User: A lone tryptophan sits beside a basic loop at this site on a DUF493 domain-containing protein from Marispirochaeta. What does a minibinder need there?

Target: MQDPADPDYPEGMNDSPQILYPARIMMKVIMSAKETEEENRRRIHDTVAPLGYQPSGFSSRLSRKGRWMSISFFAEVESNSALQKLYQTLAELPGAQVVL

Starting binder: EEEEEEEKKEIKKVIKEIAKYVQAVKNNPSKAKPKEAIDELMRYTEKAASARNRSLRRRLKRLFRKYAKQGVDIEALLRLASLIIETLLDDLDQ

Predicted structure:
């Protein structure tokens, strides 16, 4: 089975019109809850600040028994390549299990 | 006991699959049609929720029912994916 390169997409090469950078993107990091919420937020801030991000709108949630911490924030991302770098950088954060 | 560990292993795997899906949607939002995306997330959650885990299945069904009525944009889709992951994390943390 093979989808052909379909000429039914004459407008917009490769779905271009829906990616409008700069974009405000919500990021979420799943961390083991070894550190406090405030410390993990500080670590995220310090990790992304050298890339030029000023993360905002922090919120967090502990899992049922407190084993995991979900931390979300917004970042103004300038391009798709910048988003990839941001994911890579956050994935290297100590304690980070999943980035989405 | 071995069944429980296998179920937890599957839930962890699904969390990572959903995270990869979310990253793909953020990288190319125009390819994420809301109805198709909701169906894809439903397929992931069916893998995570065994028939024996009725509590998890009910919580996930409630999320999908709520968002099937709202979710026509990318922001709602990403919020749903986040809630699913948090629900799965809660199930792991029992």
């Amino acid at each position: 089975m093979q989808d052909p390169a379909d000429p039914d997409y004459p407008e917009g090469m490769n779905d271009s019109p829906q990616i409008l950078y700069p974009a405000r993107i919500m990021m979420k990091v799943i961390m083991s809850a070894k550190e406090t919420e405030e410390e993990n937020r500080r670590r995220i801030h310090d990790t992304v600040a050298p890339l030029g991000y000023q993360p905002s709108g922090f919120s967090s949630r502990l899992s049922r028994k407190g084993r995991w911490m979900s931390i979300s924030f917004f970042a103004e991302v300038e391009s798709n390549s910048a988003l990839q770098k941001l994911y890579q950088t956050l994935a290297e954060l100590p304690g980070a299990q999943v980035v989405l | 006991e071995e069944e429980e560990e296998e179920e937890k292993k599957e839930i962890k795997k699904v969390i990572k699959e959903i995270a990869k899906y979310v990253q793909a949607v953020k990288n190319n939002p125009s390819k994420a049609k809301p109805k198709e995306a909701i169906d894809e997330l439903m397929r992931y959650t069916e893998k995570a929720a065994s028939a024996r885990n009725r509590s998890l299945r009910r919580r996930l069904k409630r999320l999908f029912r709520k968002y099937a009525k709202q979710g026509v944009d990318i922001e709602a889709l990403l919020r749903l994916a986040s809630l699913i992951i948090e629900t799965l994390l809660d199930d792991l943390d029992q």

Expert: Every structure and change in binding here is computed rather than measured. Binder helix 4 lies across that tryptophan, W68, and the target's I30 and K28, reaching its S63 to R67 loop. Helix 1 meets the target's terminal L100 and a helix bearing N80, Q84 and Y87. This starting design is the current lead.

User: What do D93->E and Q94->Y do at the binder's C-terminus?

Expert: Predicted binding is much weaker. D93 hydrogen-bonds to target S63 and the backbone of K65, G66 and R67. The longer glutamate rearranges that network, Y94 engages target R64, and binder I85 loses target I30. Helix 4 may sit less well as a result.

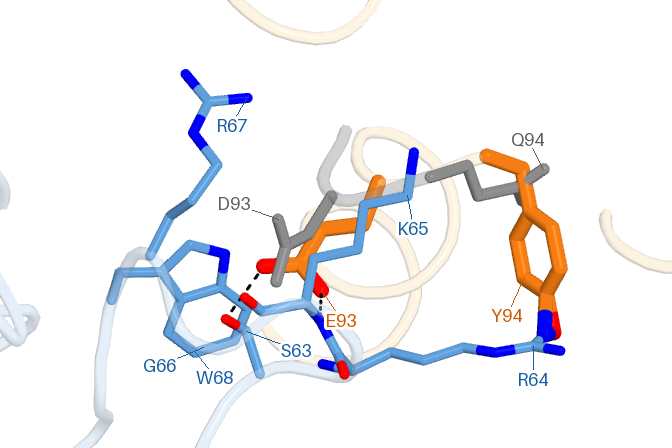
D93->E and Q94->Y beside target S63 to W68, with old side chains gray, new ones orange and target residues blue. Only one of the repeated predictions is pictured each time, with dashes for its possible hydrogen bonds; the discussion ignores those that don't recur across predictions.

User: And A19->H in helix 1 with D90->S in helix 4?

Expert: Predicted affinity is far lower, and no reliable placement emerges. A19 only grazes target V98 to L100, while D90 forms a salt bridge with target R61. Crowding by histidine or loss of the charge pair could be responsible.

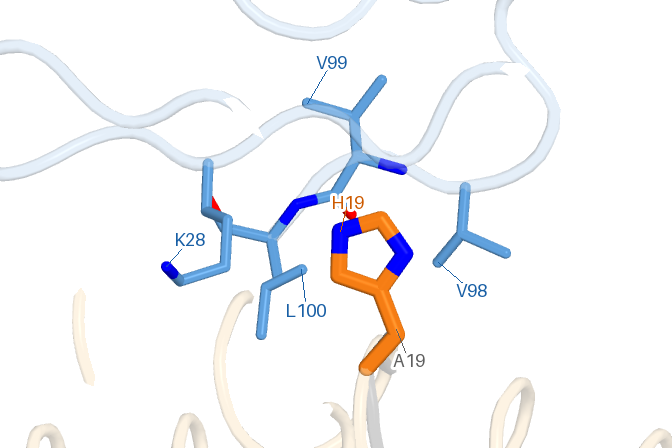
A19->H, overlaid on the earlier pose, near target K28 and V98 to L100.

User: How about N27->D, ending helix 1, with S30->Q in the following loop?

Expert: This step is expected to hurt badly. Aspartate gives up N27's hydrogen bond to target Q84 for one to N80, while Q30 loses serine's contact with target Q18 and merely brushes P17. Either loss could matter.

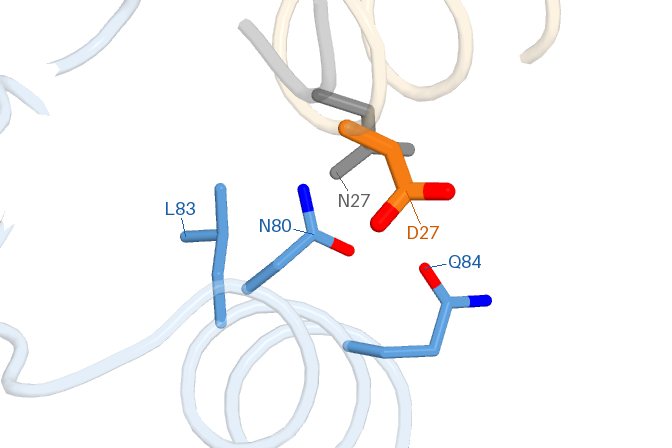
N27->D near target N80, L83 and Q84.

User: What about I85->N and L89->W in helix 4?

Expert: The variant is predicted to bind more weakly. Tryptophan keeps leucine's contacts with target I30 and W68 and adds Q97 and V98. Asparagine retains target L100 but loses I30, and a polar amide plausibly suits that hydrophobic patch poorly.

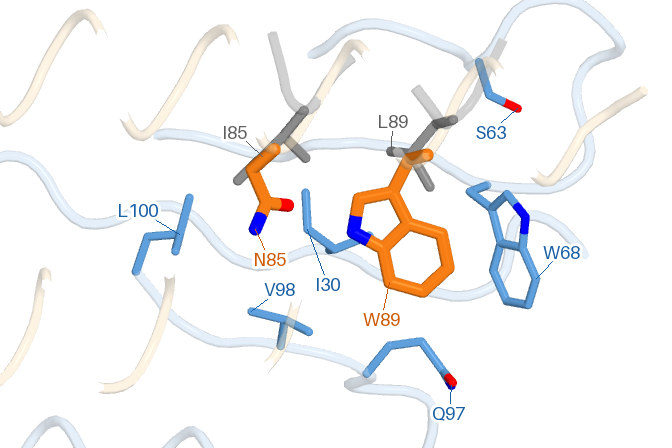
I85->N and L89->W among target I30, W68, Q97, V98 and L100.

User: Suppose L89->W comes with D93->E instead?

Expert: That pair is predicted to destabilize the complex. W89 again reaches target Q97 and V98, but E93 loses aspartate's hold on target G66 and W68, and binder I85 leaves target I30. The larger side chains may displace the helix.

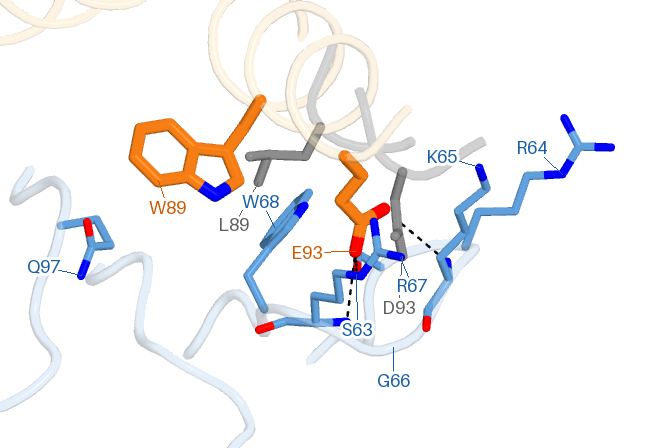
L89->W and D93->E with target S63 to W68 and Q97.

User: What of the loop edit N28->H with L89->Y?

Expert: Predicted affinity is about the same. Position 28 finds no lasting partner either way, and tyrosine rests against target I30 and W68 as leucine does. An aromatic ring can apparently fit here.

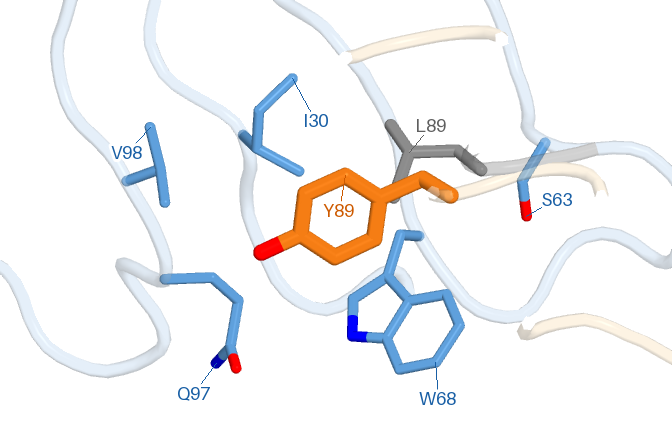
L89->Y near target I30, W68, Q97 and V98.

User: And N28->F with D93->G?

Expert: Predicted binding hardly changes. F28 gains contact with target M13 and Q18, while glycine abandons D93's hydrogen bonds. The binder shifts, bringing its E75 against target M26. Either the aspartate's network is dispensable or the new contacts offset its loss.

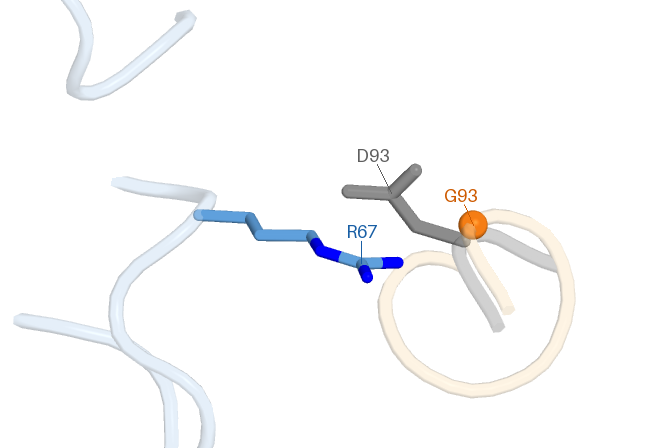
D93->G near target R67, with the old binder overlaid on the new pose.

User: What happens with K33->R in a loop and L78->M in helix 4?

Expert: Predicted affinity is higher, and both edits enter the current lead. L78 has no stable contact, whereas methionine nestles against target M26, M27, K28 and L100. R33 only skims target D15 and S16. Methionine's flexible, nonpolar reach is the likelier explanation, though the edits are not separated.

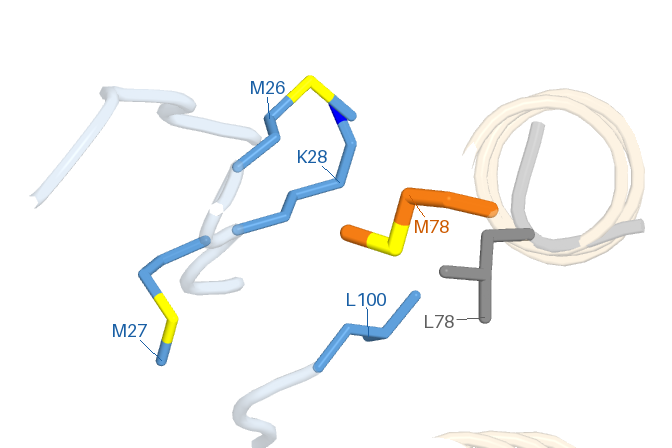
L78->M with target M26, M27, K28 and L100, the old binder overlaid on the new pose.

User: From there, what do I15->L in helix 1 and R33->F do?

Expert: They are predicted to destabilize the complex severely. I15 leans on target V98, which leucine scarcely reaches, perhaps because it branches differently. F33 loses arginine's faint contact with target D15 and S16, and binder M78 slips off target K28.

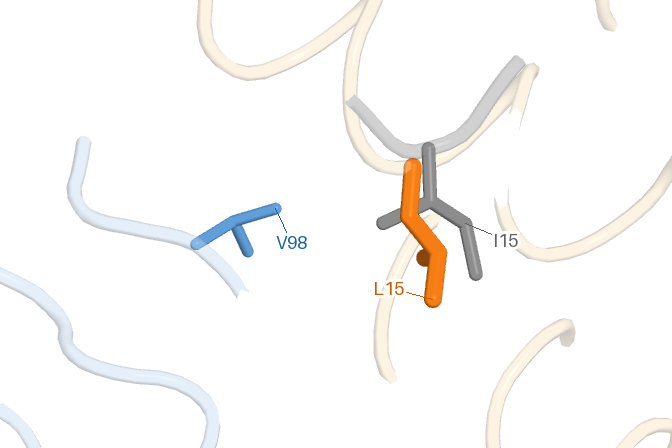
I15->L beside target V98.

User: How does the loop edit V72->P fare with D93->M?

Expert: Predicted binding stays roughly level. Neither residue at 72 holds the target. Methionine replaces D93's hydrogen bonds and its salt bridge to target R67 with simple packing against R67 and W68. The binder moves, and again losing aspartate carries no clear net cost.

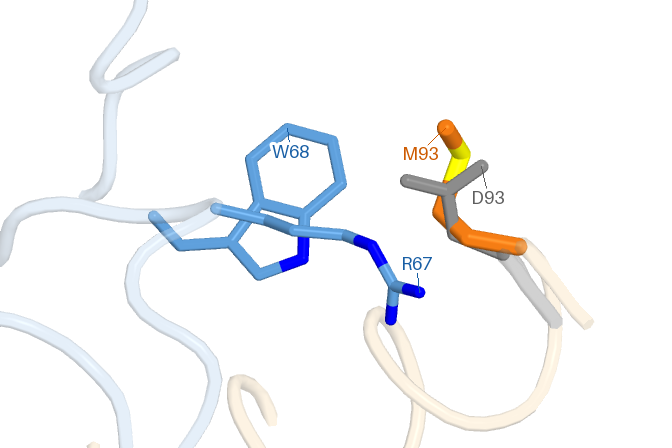
D93->M by target R67 and W68, with the old binder overlaid on the new pose.

User: And A32->W with V72->L, both in loops?

Expert: They are expected neither to help nor to hurt. Tryptophan turns alanine's glancing contact with target P17 into real packing, and L72 now brushes the same proline. Covering this loop residue seems to offer little.

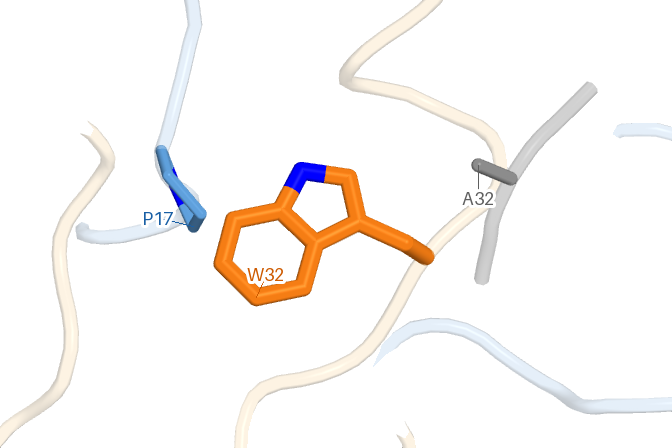
A32->W beside target P17.

User: What about N27->E with D93->A?

Expert: This design is predicted to bind more tightly and becomes the current lead. N27 bonds to target Q84 and, through its backbone, N80. The longer glutamate hydrogen-bonds to target N80, Q84 and Y87 and lies against L83. Alanine gives up D93's network, touching only target R67.

The binder resettles, with its Q23 and K26 against target L100 and its E75 against target M26, while its I15 leaves target V98. Releasing the loop may let helix 1 seat better, but neither edit can be credited alone.

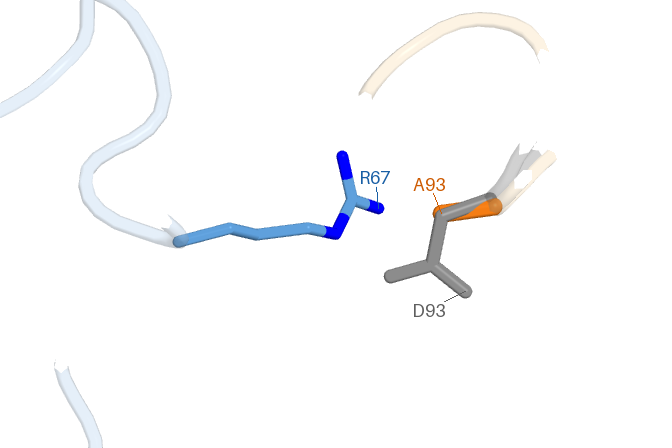
D93->A near target R67, with the old binder overlaid on the new pose.

User: What follows from R59->E in helix 3 and A93->E?

Expert: Predicted affinity is much lower. R59 sits near target R64, so removing that like-charge pairing sounds attractive, but E59 finds no partner. E93 bonds to the target's basic loop while binder E27 loses target Q84 and Y87. Gripping the loop may compromise the other end of the interface.

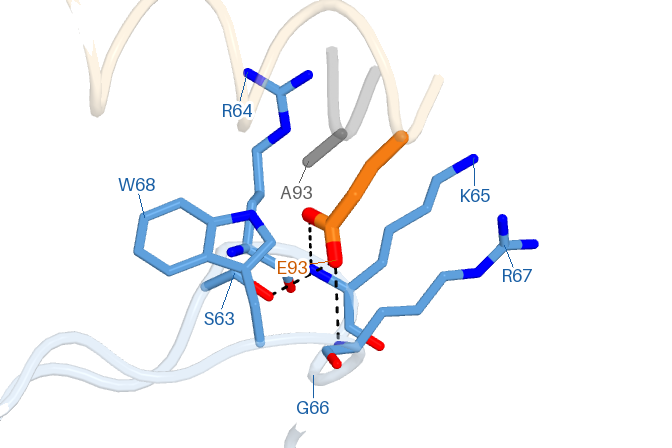
A93->E along target S63 to W68, with the old binder overlaid on the new pose.

User: And Q23->H in helix 1 with S82->A in helix 4?

Expert: There is little change in predicted binding. Histidine reproduces glutamine's contacts with target Y87, L100 and the V99 backbone. Alanine loses serine's hydrogen bonds to target R61 and S70 but keeps K28 and gains I30, possibly an even trade.

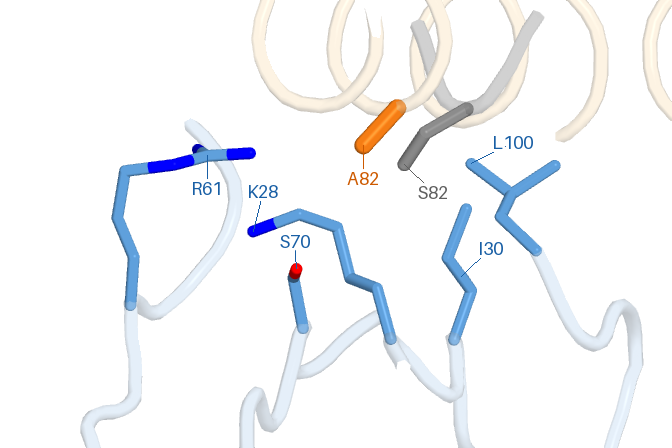
S82->A among target K28, I30, R61 and S70.

User: What if Q23->H accompanies R59->E?

Expert: Predicted binding is weaker. H23 again preserves glutamine's contacts, E59 leaves target R64, and binder E27 loses its bond to target Y87. Suspicion falls on R59->E, shared with another weakened variant, although its own contacts do not explain why.

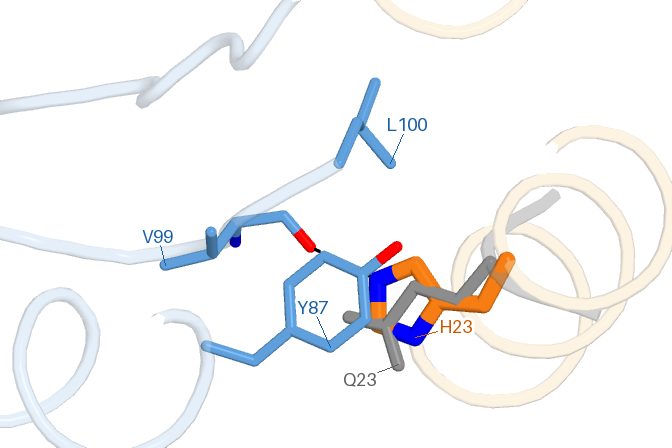
Q23->H with target Y87, V99 and L100.

User: What comes of A81->L and L89->F in helix 4?

Expert: The variant is predicted to bind far more weakly. L81 loses alanine's faint contact with target L100. Phenylalanine adds target I30 and V98 to L89's contacts with W68 and Q97, but binder Q23 leaves target L100 and binder E75 leaves target M26. The extra bulk may tilt the binder.

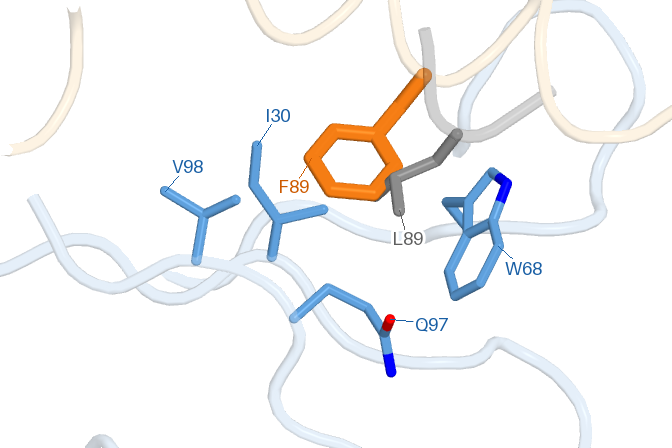
L89->F among target I30, W68, Q97 and V98.

User: How about E6->K in helix 1 and L41->I in helix 2?

Expert: The step is expected to hurt. Neither position engages the target before or after, so direct contacts offer no explanation. Binder E27 loses target Y87 and binder I85 loses target L100, suggesting an indirect effect on how the helices sit.

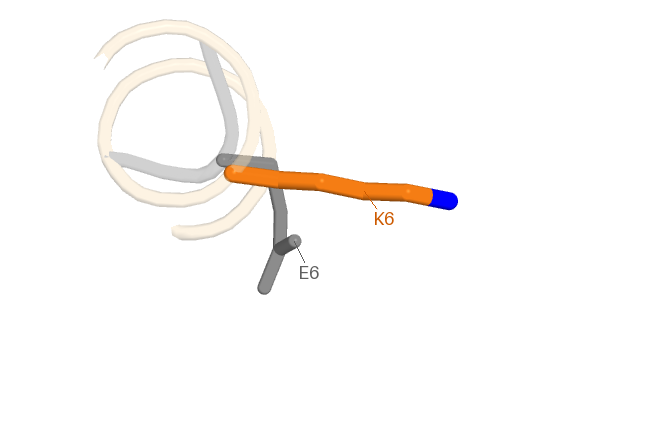
E6->K, with the old binder overlaid on the new pose and no target residue near enough to draw.

User: What do E27->F and R59->Q do?

Expert: Predicted affinity is lower. Phenylalanine covers target N80, L83, Q84 and Y87 but cannot supply glutamate's hydrogen bonds. Q59 replaces the like-charge pairing with a hydrogen bond to target R64, which apparently does not compensate.

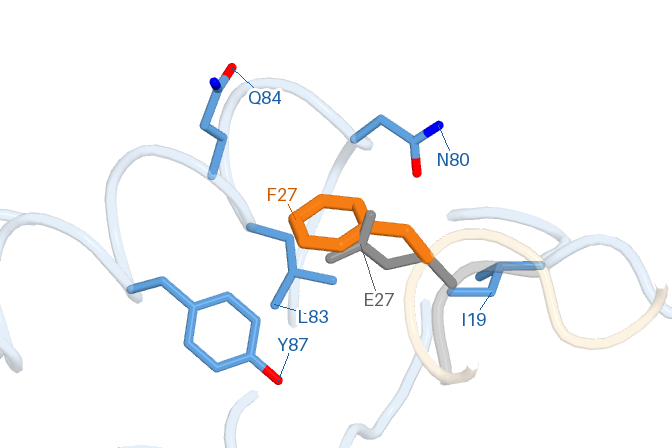
E27->F against target N80, L83, Q84 and Y87.

User: And Q23->H with A76->N in helix 4?

Expert: Predicted binding is essentially unchanged. H23 keeps glutamine's partners, and position 76 has none either way. Binder E27 loses its bond to target Y87 here too, so that bond alone seems dispensable.

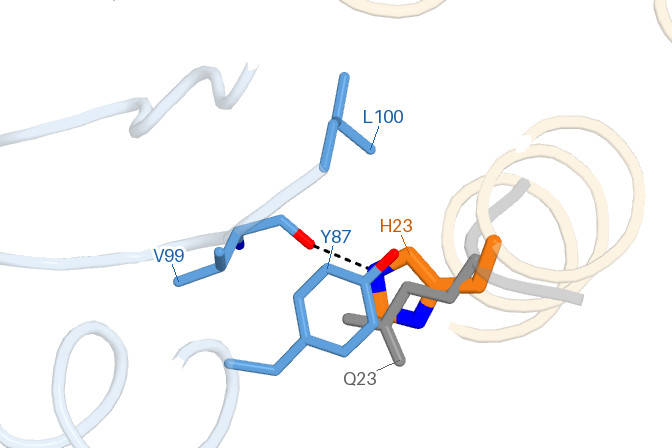
Q23->H beside target Y87, V99 and L100.

User: Which design is best overall, and what does this target want?

Expert: The current lead, carrying N27->E, K33->R, L78->M and D93->A, is best. It has a confidently modelled interface and is predicted to bind more tightly than the start.

Final binder: EEEEEEEKKEIKKVIKEIAKYVQAVKENPSKARPKEAIDELMRYTEKAASARNRSLRRRLKRLFRKYAKQGVDIEALMRLASLIIETLLDDLAQ

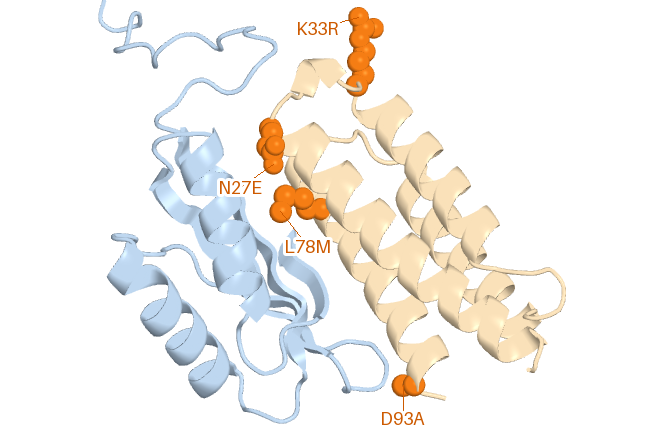
The whole final complex, target pale blue and binder pale orange, with side chains that differ from the start as orange spheres.

Along binder helix 4, the predictions favor nonpolar side chains: methionine at 78 against target M26 to K28, isoleucine at 85 over target I30 and L100, and leucine at 89 beside target W68. Binder E86 and D90 supply acids for target R61 and R67, with serine or alanine at binder 82 and alanine at 93.

In helix 1, they favor V22 and K26 against target L100, glutamine or histidine at binder 23, and a glutamate at 27 that reaches target N80 and Q84.

They disfavor glutamate at binder 59 or 93, aspartate or phenylalanine at 27, leucine at 15, asparagine at 85, serine at 90, and tryptophan or phenylalanine at 89, although tyrosine is tolerated there. Because every edit comes paired with another, each of these preferences remains an inference.